Q: How does an antibody grip a site where helical leucine and isoleucine side chains sit beside an arginine, an acidic loop and a strand, so that nonpolar surface and both kinds of charge need partners? The target is a putative pterin-4-alpha-carbinolamine dehydratase from Shewanella sp.

Target sequence: MTALTQMKCEACQADAPKVTDAELAELIRMVPDWGVQVRDGIMQLERVYKFKNFKLAMAFTNKLADLAEEEFHHPGILTEWGKVTVTWWSHSIKGLHKNDFIMAAKTDQLLD

Starting antibody Fv: VH: EVQLVQSGAEVKKPGESLKISCKGSGYTFLLDTIGWVRQMPGKGLEWMGDIFFNLGSPTYSEKFKVQVTISADKSISTAYLQWSSLKASDTAMYYCARELVTLGNIPRIPGLYWGQGTLVTVSS VL: DIVMTQTPLSLSVTPGQPASISCRSSQSLQKSNSTTRLHWYLQKPGQSPQLLIYKVSNRFSGVPDRFSGSGSGTDFTLKISRVEAEDVGVYYCSQFTYYPYTFGQGTKVEIK

The predicted pose of the binder on its target:
């Protein structure tokens, strides 16, 4: 299976299908540090990253913002002292698309 | 709080079938998994396989793939471990164990919570 | 399959003394940019296993601070700074990075 970090996000139109249950089961194992949250009926990937201070949390946030602009797919980001909470979901379909898993894996790569 | 309650101990003869259960208390989300772990008498722990509870999609360790069937019935929050034909070597304690994939302060760890165990004894 | 090797297999400890359990994996448990999914469980006499330490060094809720975990790559250690009577049981390391998930053989800790 091709590593998620090697993939590019695809255009996701409003009528694009959400990931199937089989795809979800496979993809979630590829991002084992991410959980799933449902907010307002919308399934989202989420991970909390911890840092020593606010400066490092903000630096991570800025790297993530650059990645999101590069891939033209954008997360929820909550930056607090010592932690950053990141959520991925596809607004156009109000749910999870393969793109969200690609971005979750690339977000993890920013820790390098 | 998540709790797992397993069915009671079983005494069986070789060749008989058996289905043991693991019932979750509380809500089980889409990507939570239930794993099954064997502990032979006086031995360590062996991961047998697991299932995405609400998807019904089992994965097996190769050693157990043809020996057991793992299934779930989400309508009653219950996972199952099943043998079509028991052998004396199946005598062991069997635990179910739960991973929560849903968000929160709960870590995403297989075997975060464990059932009380089901002792299966297979003898002539 | 990844073989997890614990040493020693048995410990007899005077109360109040330290204990150390080693766990070695047959291959590295470090995936790029992922947490190391090496966990420690305690099975007290007549009980189910219970989680002690997750992801190498994180104590699970309610676990006393006399328990600590460390290590990386293929070599991991659980330490108990002062063994108490309630710490008696069999300690298992486990890896959940590569399927099938595997456990060490267990280390039986007894009070001398």
């Amino acid at each position: 299976m091709t590593a998620l970090t090697q993939m590019k996000c695809e255009a996701c139109q409003a009528d694009a299908p959400k990931v199937t249950d089989a795809e979800l089961a496979e993809l979630i194992r590829m991002v084992p540090d991410w959980g799933v949250q449902v907010r307002d009926g919308i399934m989202q990937l989420e991970r909390v990253y911890k840092f020593k201070n606010f400066k490092l949390a903000m630096a991570f946030t800025n790297k993530l913002a650059d990645l999101a602009e590069e891939e033209f797919h954008h997360p929820g980001i909550l930056t607090e002292w010592g932690k950053v909470t990141v959520t991925w979901w596809s607004h156009s379909i109000k749910g999870l698309h393969k793109n969200d898993f690609i971005m979750a894996a690339k977000t993890d790569q920013l820790l390098d | 709080e998540v709790q797992l309650v397993q069915s009671g101990a079983e005494v069986k003869k070789p060749g008989e079938s058996l289905k043991i259960s693991c019932k979750g208390s509380g809500y089980t989300f889409l990507l939570d998994t239930i794993g099954w772990v064997r502990q032979m008498p006086g031995k360590g722990l062996e991961w047998m396989g697991d299932i995405f509870f609400n998807l019904g999609s089992p994965t097996y360790s190769e050693k157990f793939k043809v020996q057991v069937t793992i299934s779930a019935d989400k309508s009653i929050s219950t996972a199952y471990l099943q043998w079509s034909s028991l052998k004396a070597s199946d005598t062991a304690m069997y635990y179910c164990a739960r991973e929560l994939v849903t968000l929160g302060n709960i870590p995403r760890i297989p075997g975060l919570y464990w059932g009380q165990g089901t002792l299966v004894t297979v003898s002539s | 399959d990844i073989v997890m090797t614990q040493t020693p297999l048995s410990l007899s400890v005077t109360p109040g003394q330290p204990a150390s359990i080693s766990c070695r994996s047959s291959q590295s448990l470090q995936k790029s940019n992922s947490t190391t999914r090496l966990h420690w469980y305690l099975q007290k006499p007549g009980q189910s296993p219970q989680l002690l330490i997750y992801k190498v060094s994180n104590r699970f809720s309610g676990v006393p601070d006399r328990f600590s975990g460390s290590g990386s790559g293929t070599d991991f250690t659980l330490k108990i700074s002062r063994v108490e009577a309630e710490d008696v049981g069999v300690y298992y390391c486990s890896q959940f990075t590569y399927y099938p998930y595997t456990f060490g053989q267990g280390t039986k800790v007894e009070i001398k």

A: Initially, heavy-chain L31, F52 and L55 cover the target helix from D21 to R29, and heavy-chain D50 pairs with target R29. Heavy-chain R108 hydrogen-bonds to the target's backbone, while light-chain T35, R37 and K55 surround target D33. Numbering is sequential along each chain. All structures and outcomes here are model predictions, and experiments might show something different.

Q: What happens with heavy-chain F52M and light-chain T35R/R37F?

A: This candidate ranks worse, so the start remains the working design. Heavy-chain F52 lay against target A25, I28 and R29, and both light-chain residues bonded to target D33. Phenylalanine cannot replace arginine's salt bridge, but no reliable pose emerges to show which substitution is responsible.

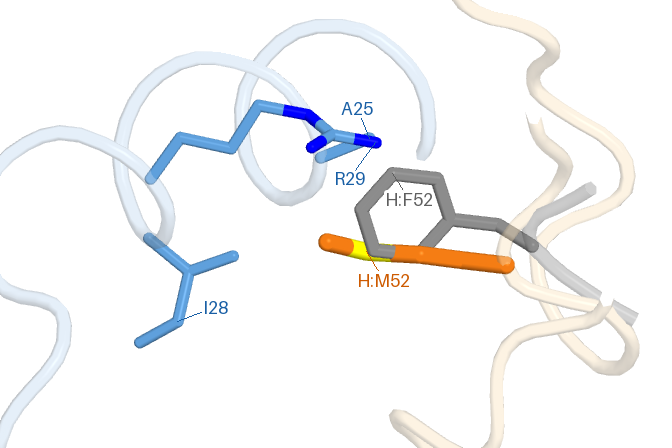
Heavy-chain F52M beside target A25, I28 and R29, with the old side chain gray, the new one orange and target residues blue. Each close-up shows one of several predicted models, with close polar atoms joined by dashes; the text goes by what most predictions agree on, which may be fewer bonds.

Q: And heavy-chain F29S/G104N with light-chain Y101F?

A: Predicted affinity is higher, and all three enter the working design. In CDR-H3, N104 hydrogen-bonds to target Q37, where glycine had no lasting contact. Light-chain F101 gives up tyrosine's bond to target R29, and heavy-chain position 29 stays off the interface. The new amide may help, though its effect is not isolated.

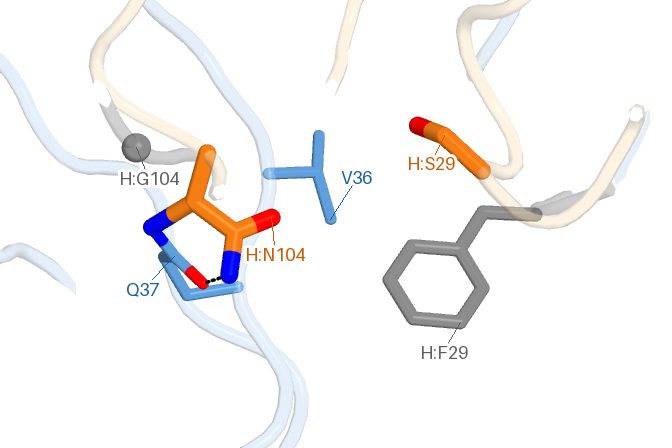
Heavy-chain G104N/F29S with target V36 and Q37.

Q: How about heavy-chain F52L/R108Y with light-chain K55N?

A: It ranks far worse and is dropped. Heavy-chain F52 covered the helix and R108 bonded to the backbone of target P32, whereas light-chain K55 had no stable contact by this stage. Disturbing the helix and loop contacts together may be costly, but the new pose is too uncertain to tell.

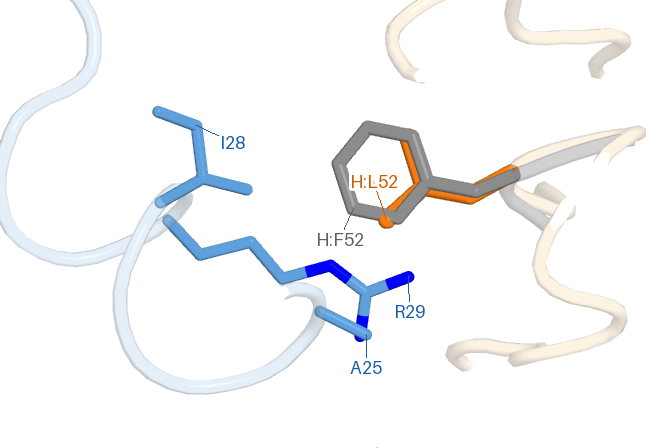
Heavy-chain F52L beside target A25, I28 and R29.

Q: What does heavy-chain S57H/N105S/R108G do?

A: The ranking is essentially unchanged, and the working design stays. Heavy-chain H57 rests on target A22 and A25, which serine only grazed, and S105 preserves a hydrogen bond to target E46. Heavy-chain G108 loses arginine's hold on target P32. Gains and losses may cancel.

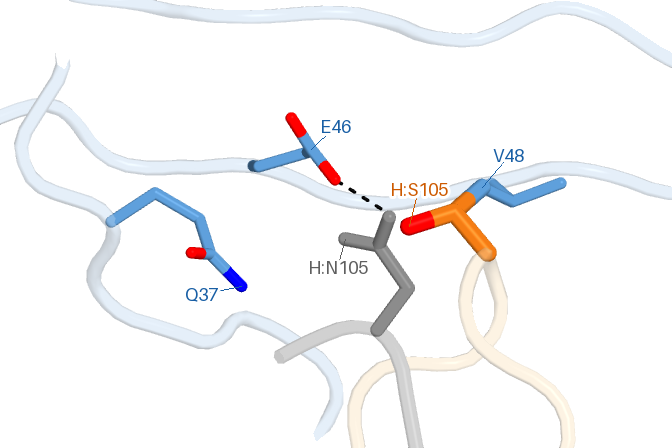
Heavy-chain N105S with target Q37, E46 and V48.

Q: What about heavy-chain F53P/L103P/I106S?

A: It is slightly superior by the score and is carried forward. Heavy-chain L103 only brushed target Q37, and none of the replacements contacts the target steadily. Elsewhere, heavy-chain S57 gains a backbone hydrogen bond to target R29. Proline restricts backbone motion, so the benefit may come from loop shape.

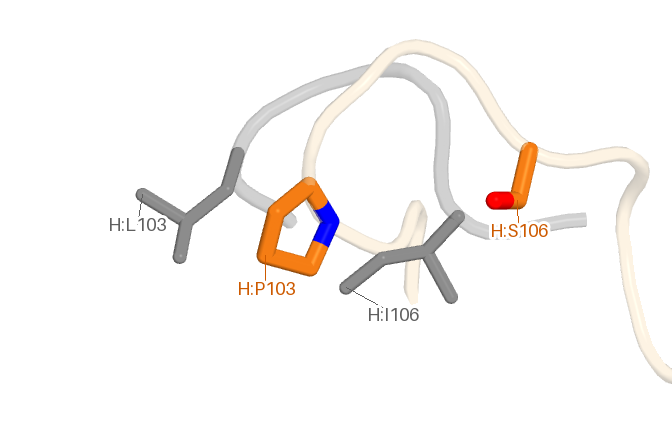
Heavy-chain L103P/I106S, with the old binder laid onto the new pose.

Q: And heavy-chain L112G alone?

A: This ranks better and becomes the working design. Neither residue at this CDR-H3 position holds the target, and light-chain N33 loses a backbone bond to target R47, so the contacts do not explain the gain.

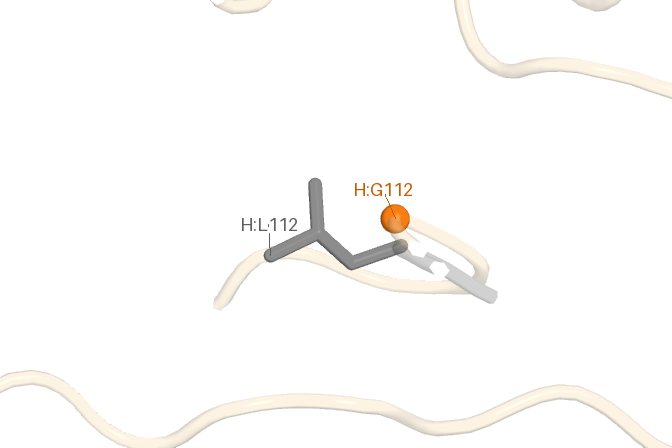
A close view of heavy-chain L112G.

Q: How does heavy-chain L30I/N104V with light-chain T35I fare?

A: Predicted affinity is about the same, so none is kept. Heavy-chain I30 only skims target M43, where leucine packed, while V104 bonds to target Q37 through its backbone. Light-chain I35 lacks threonine's hydroxyl but reaches target D33 with a backbone bond. Such bonds need no polar side chain, which may explain the tolerance.

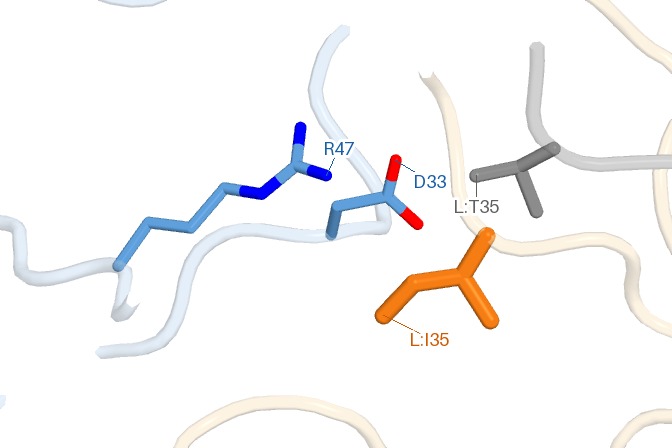
Light-chain T35I near target D33 and R47.

Q: What comes of heavy-chain I34V?

A: It ranks level with the working design and is not adopted. This CDR-H1 position has no regular target contact either way. Elsewhere, heavy-chain K74 gains a salt bridge to target D21, while light-chain R37 lets go of target P32.

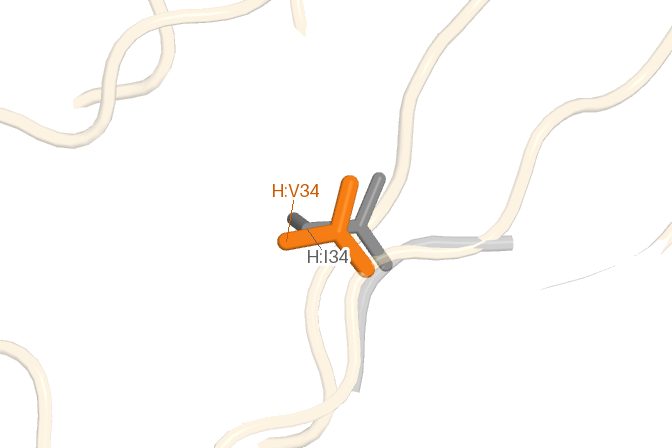
A close view of heavy-chain I34V.

Q: Suppose heavy-chain D50N comes with light-chain N33Q/Y99E?

A: The candidate is comparable by the score and is set aside. Target R29 loses its salt bridge with heavy-chain D50 and its packing with light-chain Y99. Meanwhile, the longer light-chain Q33 settles against target D108, Q109, L111 and D112, hydrogen-bonding to D112, which may compensate.

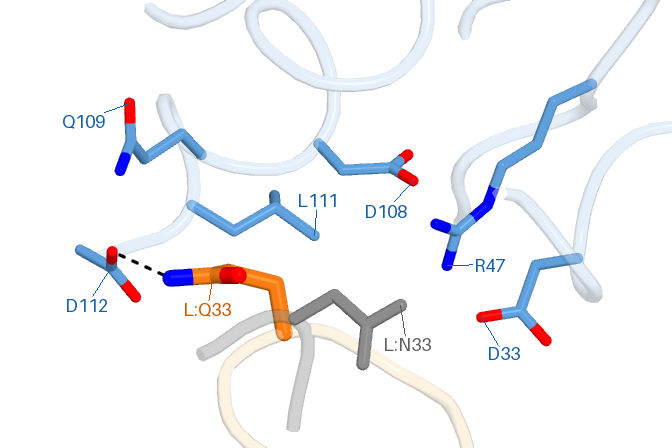
Light-chain N33Q among target D108, Q109, L111 and D112.

Q: What about heavy-chain L31K/F52N/N105I?

A: Predicted affinity is far lower, and the working design stands. Heavy-chain L31 and F52 both lay against target I28, and N105 against target G35. Lysine and asparagine plausibly suit the nonpolar patch around target I28 poorly, but there is no dependable pose to confirm that.

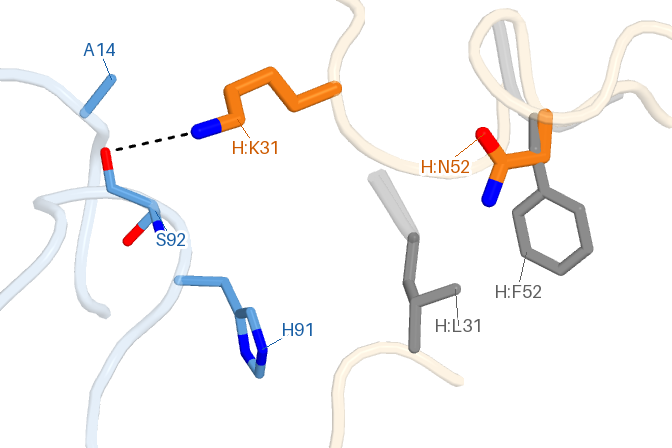
Heavy-chain L31K/F52N with target A14, H91 and S92, the old binder overlaid on the new pose.

Q: And heavy-chain I51Y by itself?

A: It ranks far worse and is discarded. The isoleucine made only glancing contact with target R29, and the candidate cannot be placed with confidence. A bulky ring here may distort CDR-H2 between heavy-chain D50 and F52, which both engage the helix.

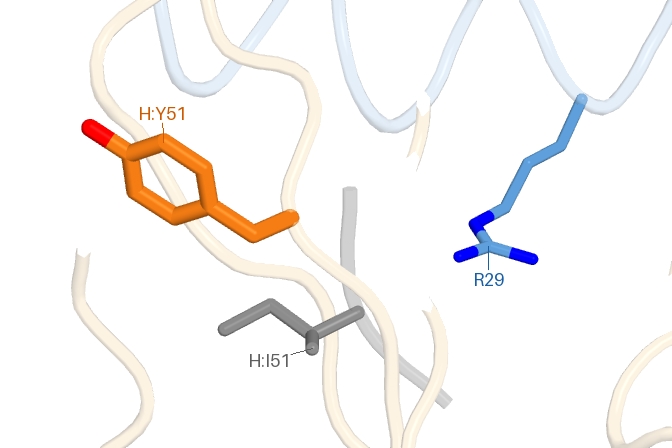
Heavy-chain I51Y near target R29.

Q: What does light-chain R37K change?

A: The result is inferior by the score, so arginine stays. Lysine keeps the salt bridge to target D33 but loses the packing and backbone hydrogen bond at target P32, and the pose shifts. Charge alone seems insufficient, perhaps because arginine's broad, flat end can serve both loop residues at once.

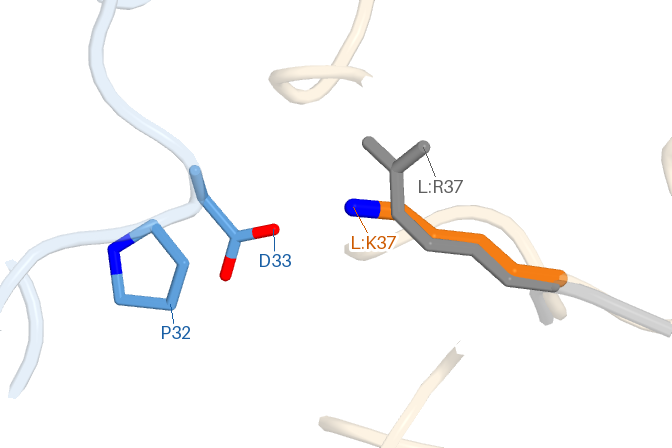
Light-chain R37K with target P32 and D33, the old binder overlaid on the new pose.

Q: How does heavy-chain P103R do?

A: Predicted affinity hardly moves, and proline stays. The backbone bond from this position to target Q37 disappears, and arginine finds no steady partner. Heavy-chain N104 picks up a bond to target Q37, possibly offsetting the loss.

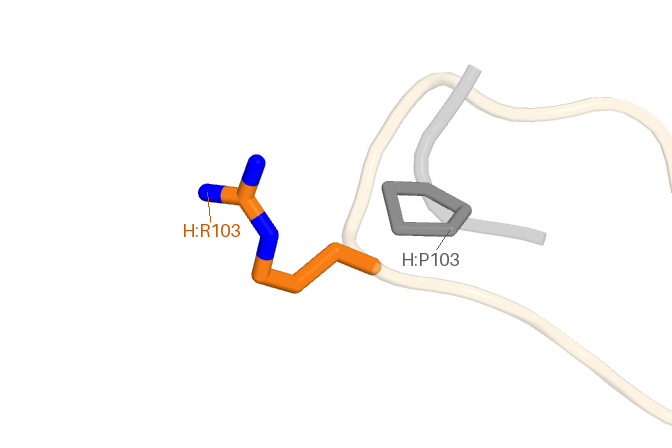
A close view of heavy-chain P103R.

Q: And heavy-chain F52I?

A: It ranks slightly better and is kept. Isoleucine still covers target A25 and R29, though no longer I28, while heavy-chain S57 and P107 gain packing on target A22 and D33, respectively. The ring is evidently dispensable. Methionine, leucine and asparagine appeared here only alongside other substitutions, so their own effects remain unknown.

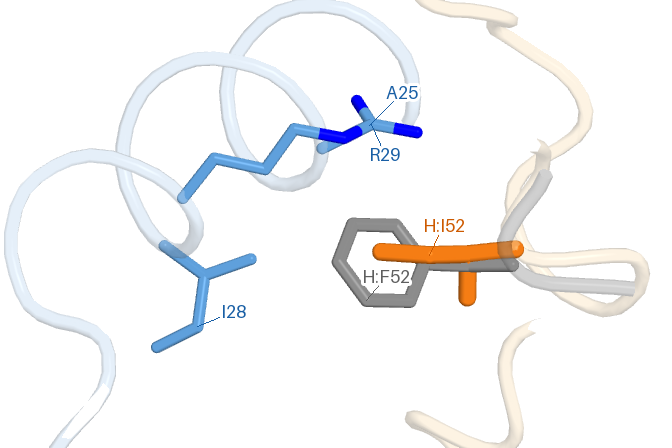
Heavy-chain F52I beside target A25, I28 and R29.

Q: What happens with heavy-chain I34V/N54Y and light-chain T97N?

A: Predicted affinity is higher, making this the working design. Heavy-chain Y54 grazes target D21, as asparagine did, and also M43; the other substitutions make no stable contact. Heavy-chain N104 and R108 gain backbone bonds to target Q37 and P32, respectively, suggesting an indirect effect. I34V alone was neutral earlier, but the credit here cannot be divided.

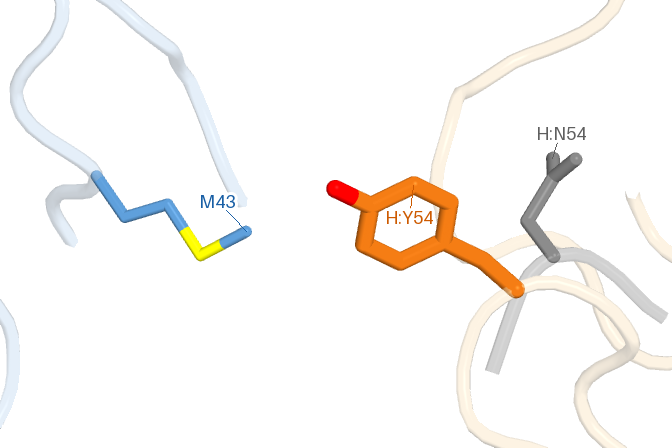
Heavy-chain N54Y near target M43.

Q: How about heavy-chain L100T/S106E with light-chain T35I?

A: This is far inferior by the score and is rejected. Heavy-chain S106 and light-chain T35 both hydrogen-bonded to target D33, and neither replacement does, though the isoleucine rests against it. Heavy-chain position 100 stays out of contact. Since T35I was tolerated in another combination, glutamate near the acidic target D33 is a plausible cause.

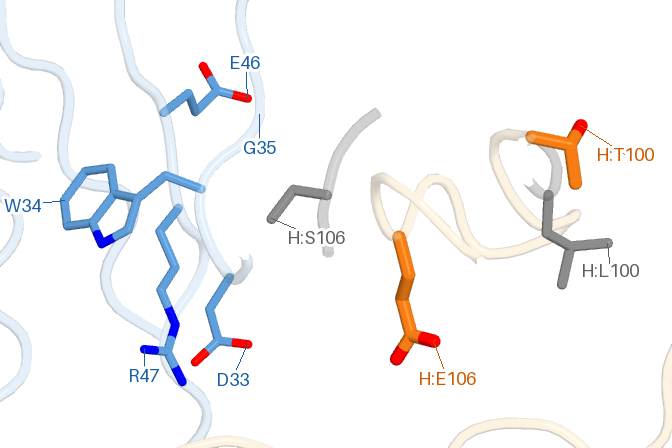
Heavy-chain S106E/L100T with target D33, W34, G35, E46 and R47.

Q: What is the effect of light-chain Y99D?

A: It ranks worse, so tyrosine remains. Aspartate forms a salt bridge with target R29, replacing tyrosine's hydrogen bond and packing, and heavy-chain T59 loses its own bond to that arginine. With heavy-chain D50 already supplying a countercharge, a covering ring may be worth more than another acid.

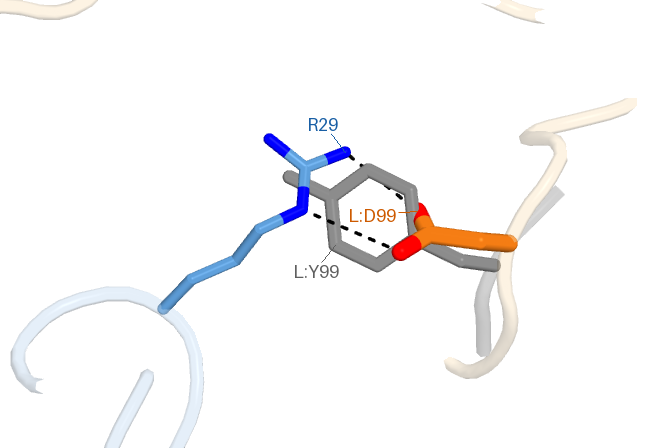
Light-chain Y99D beside target R29.

Q: And heavy-chain N104Y/S106N with light-chain N33I?

A: Predicted affinity is much lower, and none is retained. Heavy-chain Y104 trades a backbone bond to target Q37 for packing on target V48 and K83, while heavy-chain N106 loses serine's bond to target D33. Light-chain I33 touches target D108 and Q109 but lacks asparagine's bonds to target R47 and D108. The new packing apparently cannot repay the lost hydrogen bonds.

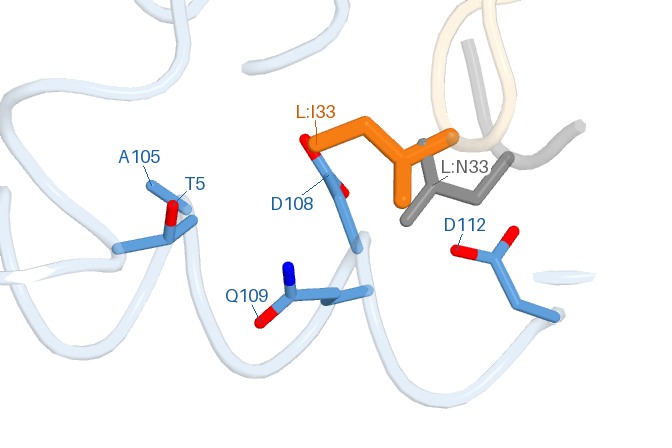
Light-chain N33I with target D108, Q109 and D112, the old binder overlaid on the new pose.

Q: What about heavy-chain V34I/Y54N/S106I?

A: The candidate ranks worse and is not kept. All three restore starting residues. Heavy-chain I34 remains off the interface and N54 just brushes target D21, but I106 leans on target R47 and V48 instead of bonding to the backbone of target D33. Heavy-chain D50 and T59 also lose their bonds to target R29, so the cost may be spread across the site.

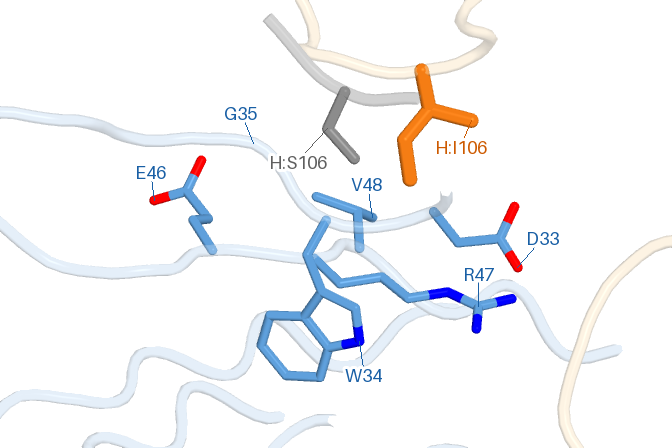
Heavy-chain S106I with target D33, R47 and V48.

Q: Which design comes out best overall?

A: The one with heavy-chain F29S/I34V/F52I/F53P/N54Y/L103P/G104N/I106S/L112G and light-chain T97N/Y101F. It ranks far better than the start, and its predicted interface is moderately confident.

Its sequence: VH: EVQLVQSGAEVKKPGESLKISCKGSGYTSLLDTVGWVRQMPGKGLEWMGDIIPYLGSPTYSEKFKVQVTISADKSISTAYLQWSSLKASDTAMYYCARELVTPNNSPRIPGGYWGQGTLVTVSS VL: DIVMTQTPLSLSVTPGQPASISCRSSQSLQKSNSTTRLHWYLQKPGQSPQLLIYKVSNRFSGVPDRFSGSGSGTDFTLKISRVEAEDVGVYYCSQFNYYPFTFGQGTKVEIK

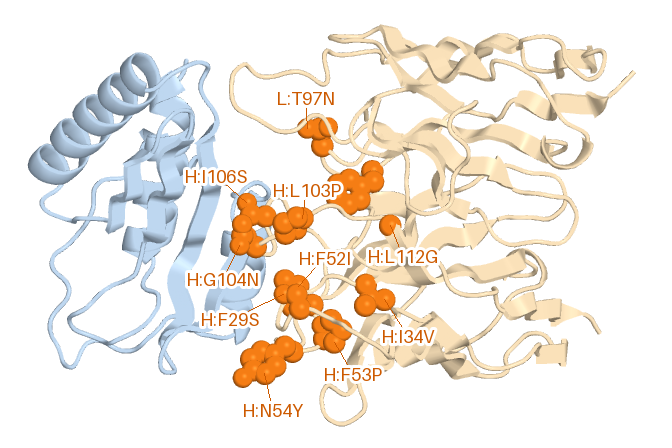
The final complex, with the target pale blue, the binder pale orange and side chains that differ from the start as orange spheres.

Q: What does this target want from a binder?

A: The predictions favor nonpolar side chains at heavy-chain 31, 52 and 55, covering the target helix and V36, with isoleucine slightly ahead of phenylalanine at 52. Around target R29, they favor the ring of light-chain Y99 over an acid, alongside heavy-chain D50, S57 and T59.

At target P32 and D33, they prefer light-chain R37 to lysine. Small hydroxyl side chains at heavy-chain 106 and light-chain 35 also appear to suit this loop, although that evidence comes from combined substitutions. Heavy-chain N104 and R108 and light-chain N33 add hydrogen bonds, but each is replaceable in some combination. Positions without target contact matter too, as heavy-chain G112 shows.

The predictions argue against tyrosine at heavy-chain 51 and, less directly, against polar residues over the nonpolar patch or larger or acidic ones at heavy-chain 106.